# Minibinder mutations against Methylopila ribonuclease VapC

The starting design is a 63-residue minibinder that lays two helices across a largely helical face of its target, the ribonuclease VapC from Methylopila. All structures and binding outcomes here are computational estimates and have not been measured.

Target sequence: MALRAYLDANALIRAVEADDPVAMGVRSLLATRHAAPVSSELTLAEVLVVPLRRAQADPSDPMARVWRSTYEALFRKAGTIDAVPVSAELLLRAAELRAEHRSLRLPDAIHLATCLSARCDVIITQDGGLLRAASAYLPTCSLIESELTALFEKAVTRP

Starting design: MSKEQLYIRDYFKKKFKKFKKVYEKHKKSKDSKEKDKLLEEMLEILDEMIEFIQEIRKDPFFN

Computed backbone of the complex, before any changes:
Amino acid sequence: MALRAYLDANALIRAVEADDPVAMGVRSLLATRHAAPVSSELTLAEVLVVPLRRAQADPSDPMARVWRSTYEALFRKAGTIDAVPVSAELLLRAAELRAEHRSLRLPDAIHLATCLSARCDVIITQDGGLLRAASAYLPTCSLIESELTALFEKAVTRP
Amino acid sequence: MSKEQLYIRDYFKKKFKKFKKVYEKHKKSKDSKEKDKLLEEMLEILDEMIEFIQEIRKDPFFN
């Protein structure tokens, strides 16, 4: 049915905060019924750092308010992103993945463990360590416009 | 690129263009009441984009 696509923090930040062809590619995957976006509750904490710092630096900055509202809507409103809780079982799996993949940092291991637990069809990230580790387990998509375009077309043409 | 991908990309392109125009007005304004109204407009454009995601995923558009 729908392609279950896991997005890490950097993929979502690109979609929300940038205005370039890569951002358009990620936004398209968020909007099509042929894809089911998945992420982690950890991701919400990661994406909020910059807006919160920006608001601390300038409380009148409208973009801090806009970005925070966007992330809260994406994670809270039905039919947008399926955000998986971080359980103790997931943390054990993340530790195992880190042990197997020396370059995999803990947040990325939680992303990969979550992606595998949610039975995602693809993981979307720009992080080289995460891409390399994930390729042992499932198809990957980097934050490159042609890859995102091809992934969208794969999603819409699935039998 | 499929018609669906082009449609979605065109929608966001237009909404972000509108958003950036409102943001630029906010940056230039020196009136706090006008800045508040422009921020409300920016948040309304955001809400429209979130609603678009929710509605297109239920999609009679591609029947």

The binder's first helix runs from target Phe152 and Glu153, past Arg27 and Asp19, to Pro62. The second returns along target Val66 to Leu74 and ends beside the loop following Ala31. Each trial mutates the parent sequence, the best design so far, and only a predicted improvement is carried forward.

Trial 1. F12Y/I50L changes binder Phe12, which rests on target Arg27 and Ala31, and Ile50, which meets target Ala73 and Leu74. Carrying these mutations, the binder is predicted to attach less firmly. Leu50 keeps both partners, but Tyr12 loses Ala31. The added hydroxyl or the altered branching may fit these largely nonpolar patches less well.

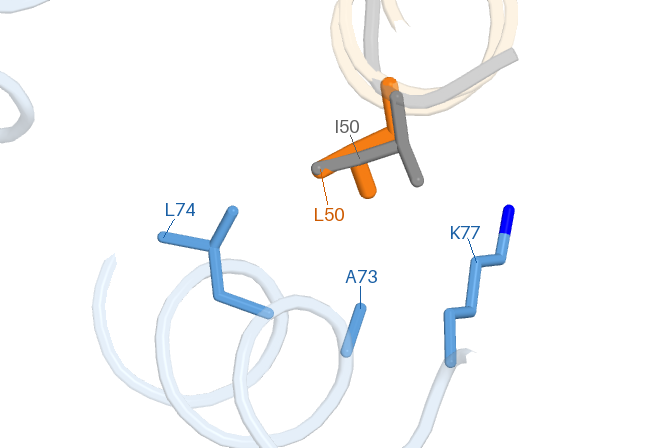
I50L beside target Ala73, Leu74 and Lys77, with the old side chain gray, the new one orange and target residues blue. Only one of the repeated predictions is pictured each time, with dashes for its possible hydrogen bonds; the text goes by what most predictions agree on, which may be fewer bonds.

Trial 2. L43R/I53A replaces binder Leu43, which touches target Val66, and Ile53, which touches target Ala31. Compared with the parent sequence, the variant shows a loss of predicted affinity. Arg43 only grazes Val66, while Ala53 still reaches Ala31. Trading two large hydrophobic side chains for a charge and a methyl probably buries less nonpolar surface.

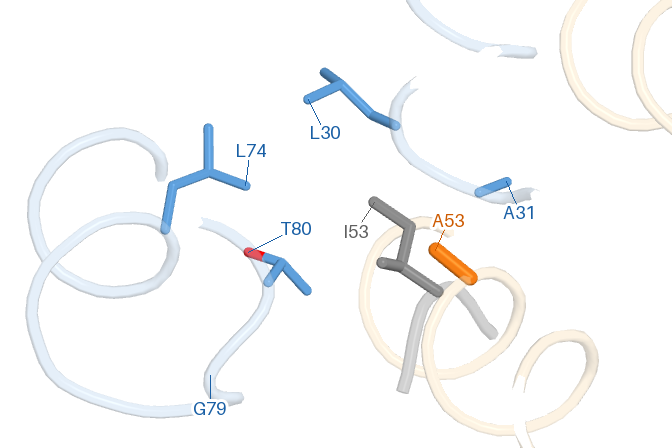
I53A among target Leu30, Ala31, Leu74, Gly79 and Thr80.

Trial 3. F12Y/L39K alters binder Phe12, on target Arg27 and Ala31, and Leu39, on target Pro62. Predicted affinity stands far below that of the parent sequence. Tyr12 again loses Ala31. Lys39 keeps Pro62 but brings a positive charge near target Arg65, and that repulsion may explain why the drop exceeds trial 1's.

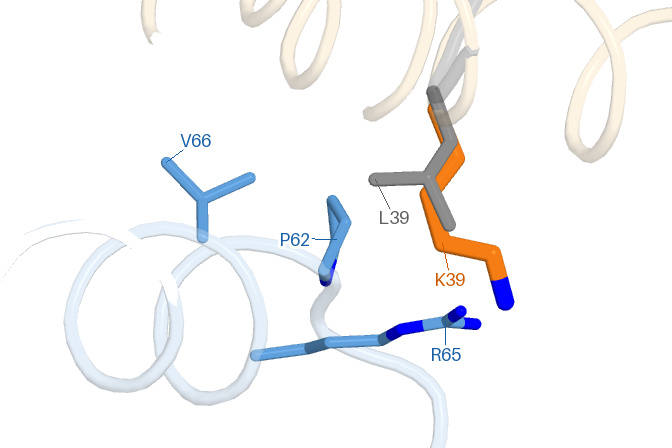
L39K near target Pro62, Arg65 and Val66.

Trial 4. F16L/Q54Y changes binder Phe16, which lies against target Asp19 and Arg27, and Gln54, which touches target Lys77 and hydrogen-bonds to the Ala78 backbone. The pair strongly disfavors predicted binding. Leu16 makes only glancing contact, and Tyr54 keeps Lys77 without the hydrogen bond. Polar links to target Glu145 and Glu153 also disappear, suggesting that the first helix sits less well.

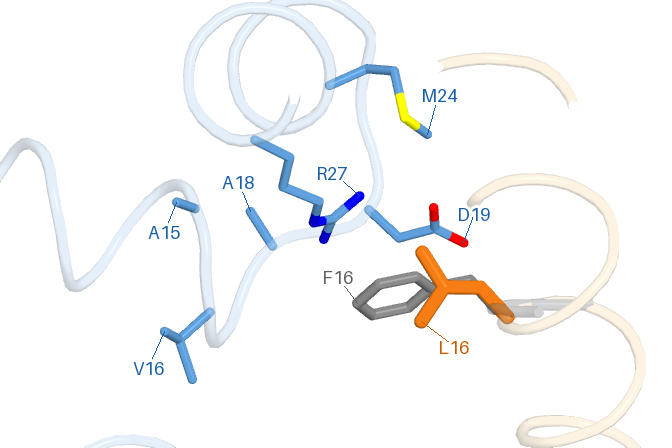
F16L near target Asp19, Met24 and Arg27.

Trial 5. I56M/R57I replaces binder Ile56, on target Ala31, and Arg57, which hydrogen-bonds to the target backbone at Leu30, Thr32, Ala35 and Gly79. The predicted effect is to improve binding, and this variant becomes the parent sequence. Met56 skims target Ala31 and Arg33, while Ile57 lies against both and Gly79. Nonpolar contact may compensate for the lost hydrogen bonds, though neither mutation is tested alone.

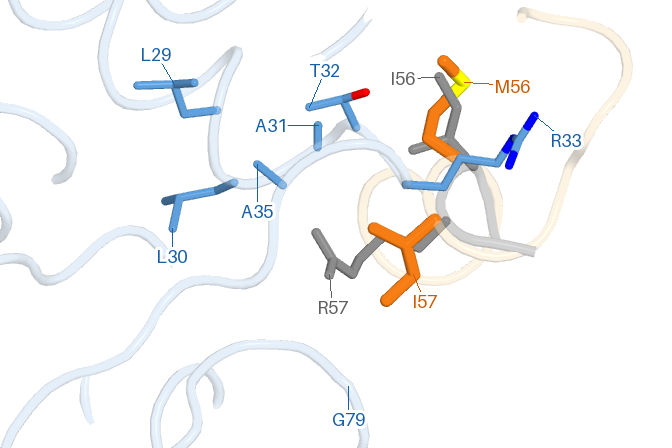
I56M/R57I beside target Leu30, Ala31, Thr32, Arg33 and Gly79.

Trial 6. S2K/Y23K changes binder Ser2, which hydrogen-bonds to target Glu153, and Tyr23, which covers target Pro62 and Met63. With these mutations, the modelled complex seems much more loosely bound. Lys2 hardly reaches Glu153 despite its opposite charge, and Lys23 keeps only Met63. The likely costs are the lost hydrogen bonds and the removal of a ring from the proline.

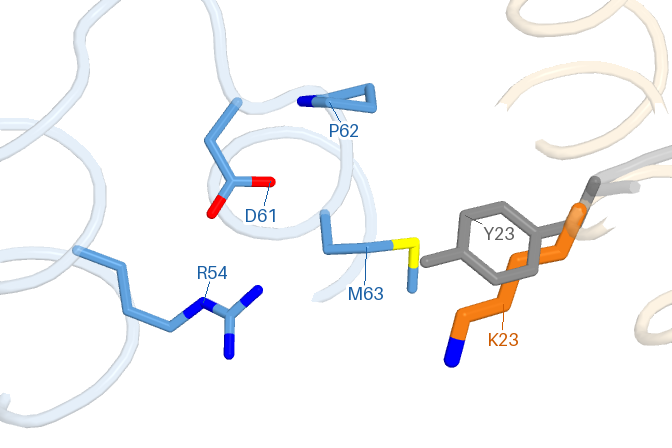
Y23K near target Arg54, Asp61, Pro62 and Met63.

Trial 7. S2Y/I57A replaces binder Ser2, bonded to target Glu153, and Ile57, against target Ala31, Arg33 and Gly79. The binder is expected to attach less firmly. Tyr2 leans on target Glu153 and Val156 without hydrogen bonding, and Ala57 seems too short to engage the loop well. Either end of the interface could account for the decline.

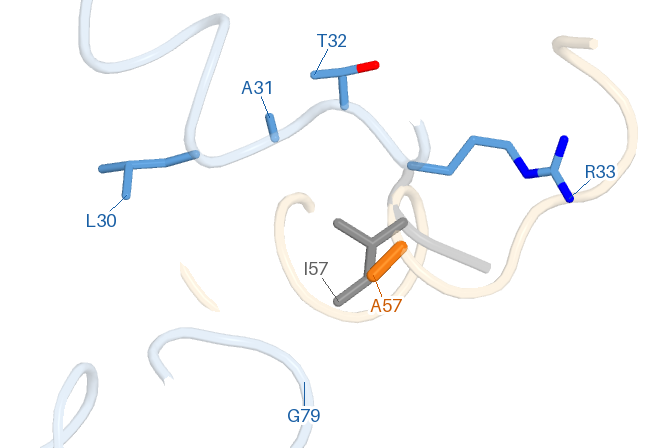
I57A beside target Ala31, Arg33 and Gly79.

Trial 8. E4K/Q5G alters binder Glu4 and Gln5, which both touch target Phe152 and hydrogen-bond to target Thr32 and Glu153, respectively. Relative to the parent sequence, the variant loses predicted affinity. Both hydrogen bonds go, and the new residues merely brush Phe152. Charge reversal near target Arg33 may contribute, as may glycine's poor helix propensity.

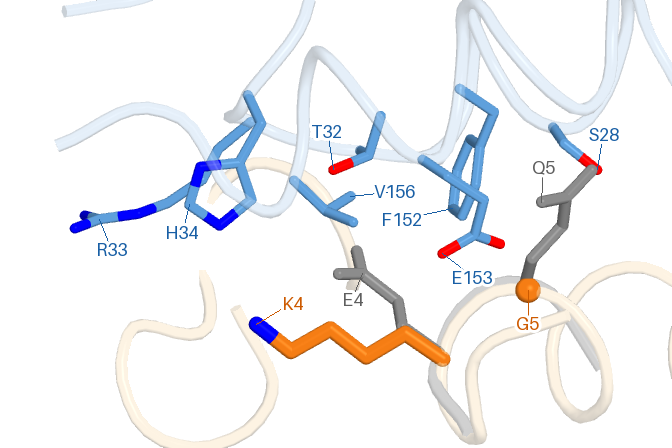
E4K/Q5G near target Thr32, Arg33, Phe152 and Glu153.

Trial 9. F16M/L46S changes binder Phe16, on target Asp19 and Arg27, and Leu46, on target Ser69 and Thr70. Predicted affinity rises above that of the parent sequence, and both mutations are carried forward. Met16 retains the contacts that leucine largely lost in trial 4, perhaps through its longer reach. Ser46 hydrogen-bonds to Thr70, and a small residue may suit this polar patch. Their separate contributions are unknown.

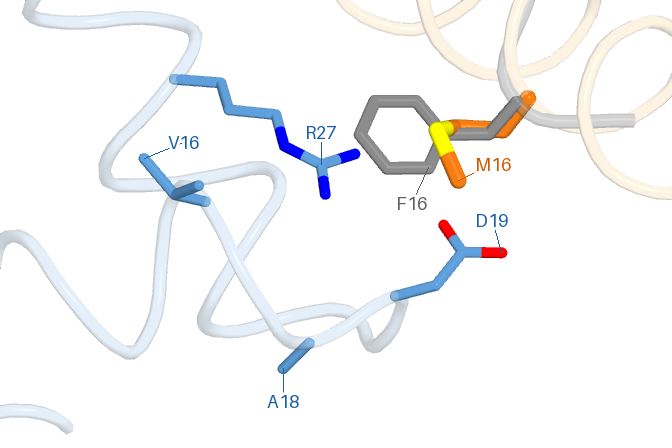
F16M near target Val16, Ala18, Asp19 and Arg27.

Trial 10. D59S/P60H alters the binder's tail, where Asp59 grazes target Arg33 and Pro60 has no lasting contact. The pair has a neutral influence on predicted binding. The Ser59 backbone hydrogen-bonds to Arg33 and His60 rests against it, but binder Ile57 loses its own contact with that arginine, so the changes may cancel.

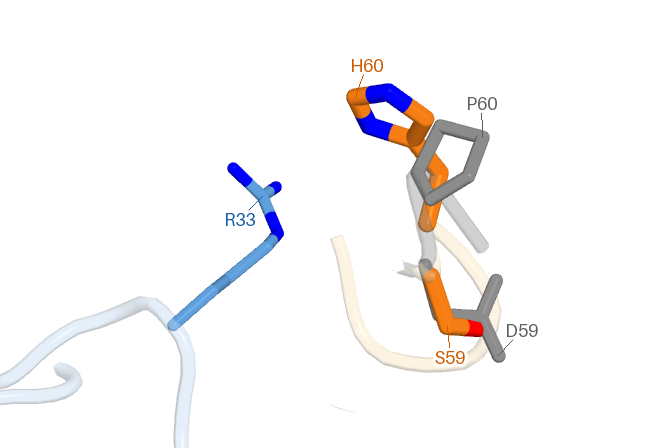
D59S/P60H beside target Arg33.

Trial 11. F19Y/L39K replaces binder Phe19, on target Met63 and Val66, and Leu39, on target Pro62 and Arg65. The predicted effect is to reduce binding sharply. The binder adopts a different pose, with Tyr19 against target Ser60 and Pro62 and Lys39 out of contact. Both trials containing L39K fare very poorly, which casts suspicion on the lysine, although the hydroxyl of Tyr19 may also disturb this hydrophobic patch.

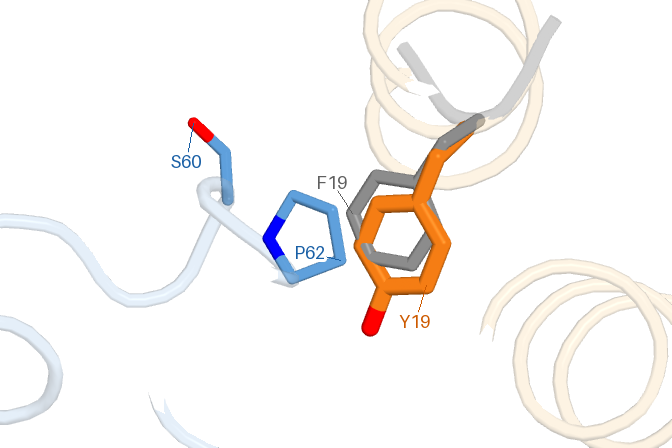
F19Y near target Ser60 and Pro62, with the old binder laid onto the new pose.

Trial 12. I50R/M56W changes binder Ile50, on target Ala73 and Leu74, and Met56, which skims target Ala31 and Arg33. The modelled complex seems far more loosely bound. Trp56 settles against Ala31, while Arg50 gives up Leu74 and lies close to target Lys77. Like charges beside a hydrophobic site are a plausible cause, though tryptophan's bulk cannot be excluded.

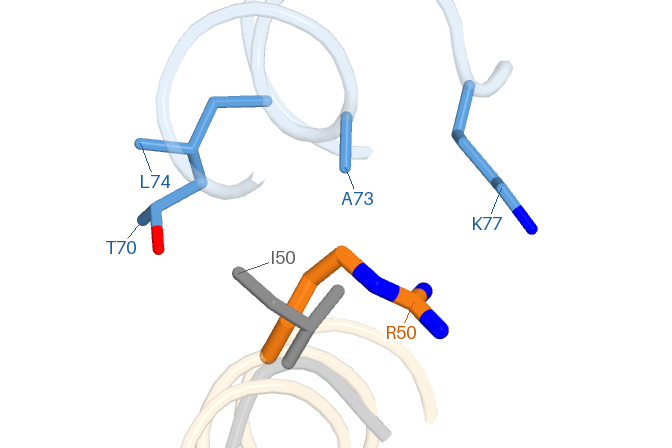
I50R near target Thr70, Ala73, Leu74 and Lys77.

Trial 13. Q5G/R9Y replaces binder Gln5, against target Thr149 and Phe152, and Arg9, which touches target Met24 and forms a salt bridge with Glu145. The binder is predicted to attach about as firmly as before. Gly5 retains little contact, and Tyr9 keeps Met24 without the bridge. These contacts appear replaceable, which points tentatively to E4K as the larger problem in trial 8.

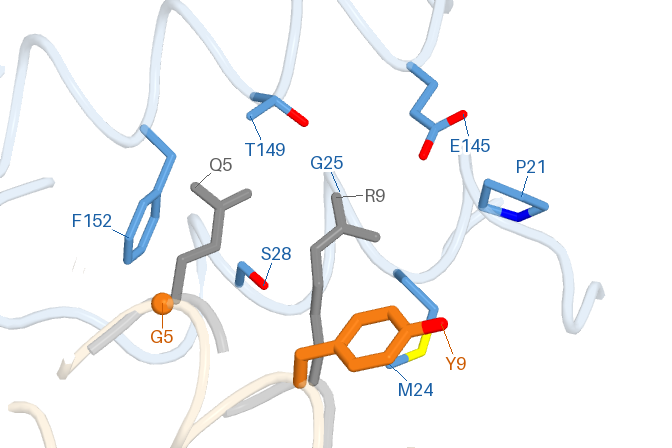
Q5G/R9Y near target Met24, Glu145, Thr149 and Phe152.

Trial 14. I57R/N63D changes binder Ile57, on target Ala31, Arg33 and Gly79, and the terminal Asn63, also on target Arg33. The variant shows a gain in predicted affinity and becomes the parent sequence. Arg57 again hydrogen-bonds to the target backbone at Leu30, Thr32 and Ala35. Asp63 forms a salt bridge with Arg33 and a hydrogen bond with target His34. Since removing Arg57 accompanied a gain in trial 5, the new charge pair may matter more, but it is not isolated.

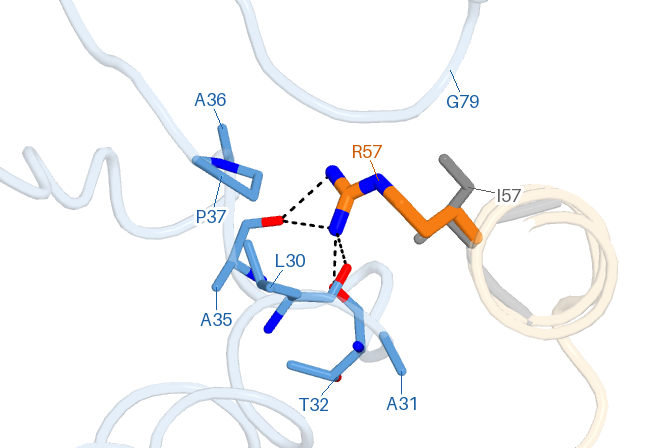
I57R among target Leu30, Ala31, Thr32, Ala35 and Pro37.

Trial 15. K13Y/K20Q replaces binder Lys13, which brushes target Met24, and Lys20, which forms a salt bridge with target Asp19. Predicted affinity stays roughly level with that of the parent sequence. Tyr13 remains peripheral and Gln20 loses contact. The bridge probably contributes little, as is common when water competes for both charges.

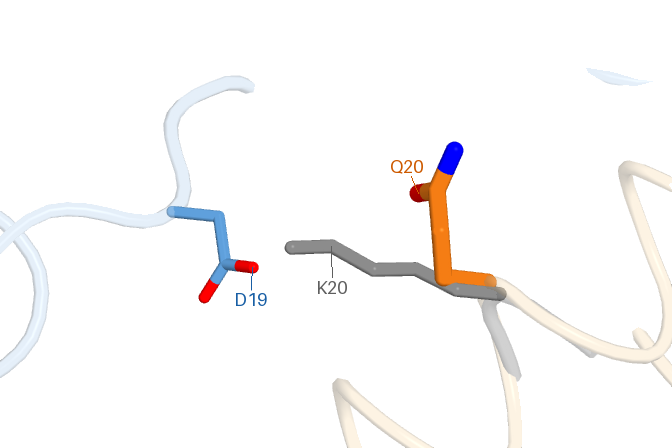
K20Q near target Asp19.

Trial 16. Q5N/L43I alters binder Gln5, which touches target Thr149 and Phe152 and hydrogen-bonds to Glu153, and Leu43, on target Arg65 and Val66. The mutations are about neutral for predicted binding. Asn5 keeps Phe152 and hydrogen-bonds to target Ser28 and Glu153, while Ile43 keeps Val66. Both substitutions conserve the original chemistry, which likely explains the tolerance.

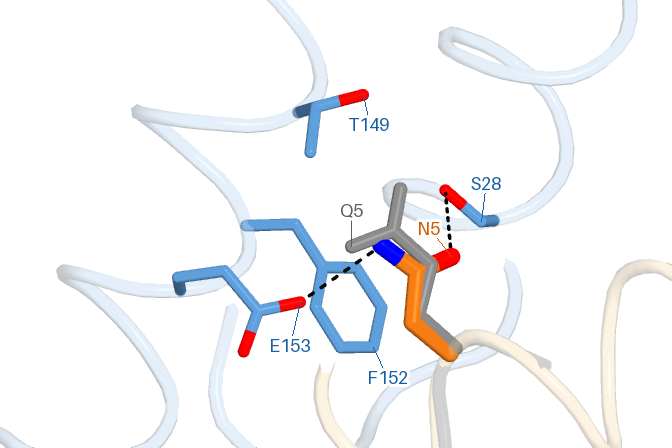
Q5N among target Ser28, Thr149, Phe152 and Glu153.

Trial 17. H26M/D47N changes binder His26, on target Pro62, and Asp47, which grazes target Ser69. The variant does essentially nothing to predicted binding. Met26 maintains the proline contact, so a ring seems unnecessary there. Asn47 gains a hydrogen bond to target Lys77 without evident benefit.

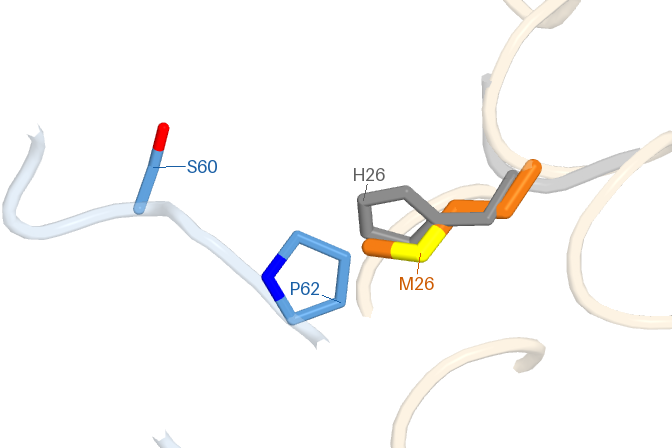
H26M near target Ser60 and Pro62.

Trial 18. S46G/R57V replaces binder Ser46, hydrogen-bonded to target Thr70, and Arg57, with its bonds to the target backbone from Leu30 to Ala35. The modelled complex seems just as tightly bound. Gly46 makes no lasting contact, while Val57 nestles against target Ala31, Arg33 and Gly79, as isoleucine did. Branched hydrophobic residues can apparently stand in for this arginine, and the serine's hydrogen bond looks dispensable.

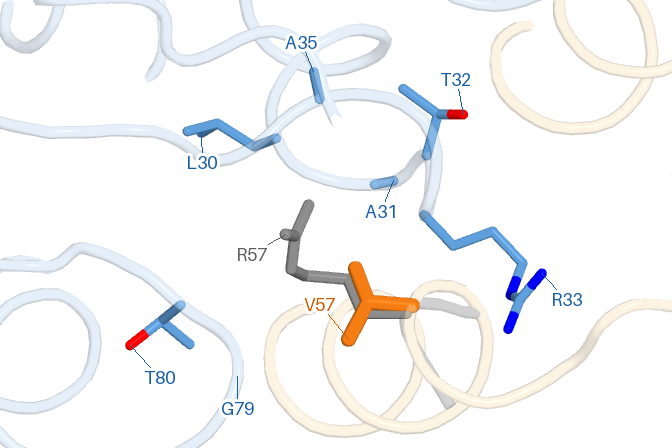
R57V beside target Ala31, Arg33 and Gly79.

Trial 19. H26W/D31S changes binder His26, on target Pro62, and Asp31, a loop residue clear of the target. The binder is expected to attach with about equal firmness. Trp26 still meets Pro62 and Ser31 remains out of contact. Position 26 probably lies at an open edge with room for varied side chains.

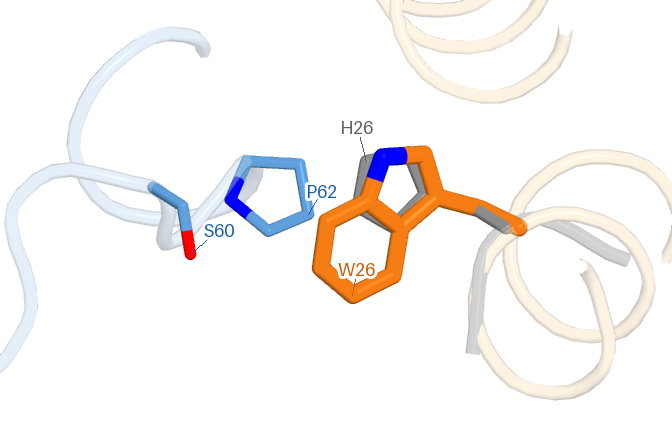
H26W near target Ser60 and Pro62.

The best design overall is the variant from trial 14, predicted to bind far better than the start and with a confidently modelled interface. It carries F16M/L46S/I56M/N63D, with position 57 back at its original arginine.

Final design: MSKEQLYIRDYFKKKMKKFKKVYEKHKKSKDSKEKDKLLEEMLEISDEMIEFIQEMRKDPFFD

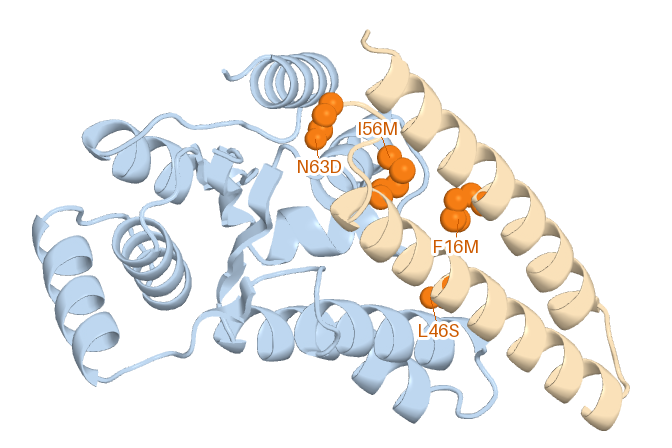
The whole final complex, with the target pale blue, the binder pale orange and side chains that differ from the start as orange spheres.

Because mutations come in pairs, preferences at single positions are inferences. The predictions favor a hydrophobic core: binder Phe19, Tyr23, Leu39, Met42 and Leu or Ile at 43 around target Pro62, Met63 and Val66, Ile50 on target Ala73 and Leu74, and Ile53 on target Leu30 and Ala31. Beside target Arg27, they favor Phe12 and Met16.

Around that core, they favor binder Ser2 bonding to target Glu153, Glu4 bonding to target Thr32, a small residue at 46 opposite target Thr70, and Asp63 paired with target Arg33. Binder position 57 accepts either an arginine that bonds to the target backbone or a branched hydrophobic side chain. Positions 5, 9, 13, 20, 26, 31, 47, 59 and 60 tolerate substitution.

The predictions argue against positive charge at binder positions 39 and 50, near target Arg65 and Lys77, and against charged replacements at 23 and 43. Hydroxyls added to Phe12 or Phe19, leucine at 16, and alanine at 53 or 57 also appear only in variants predicted to bind less well.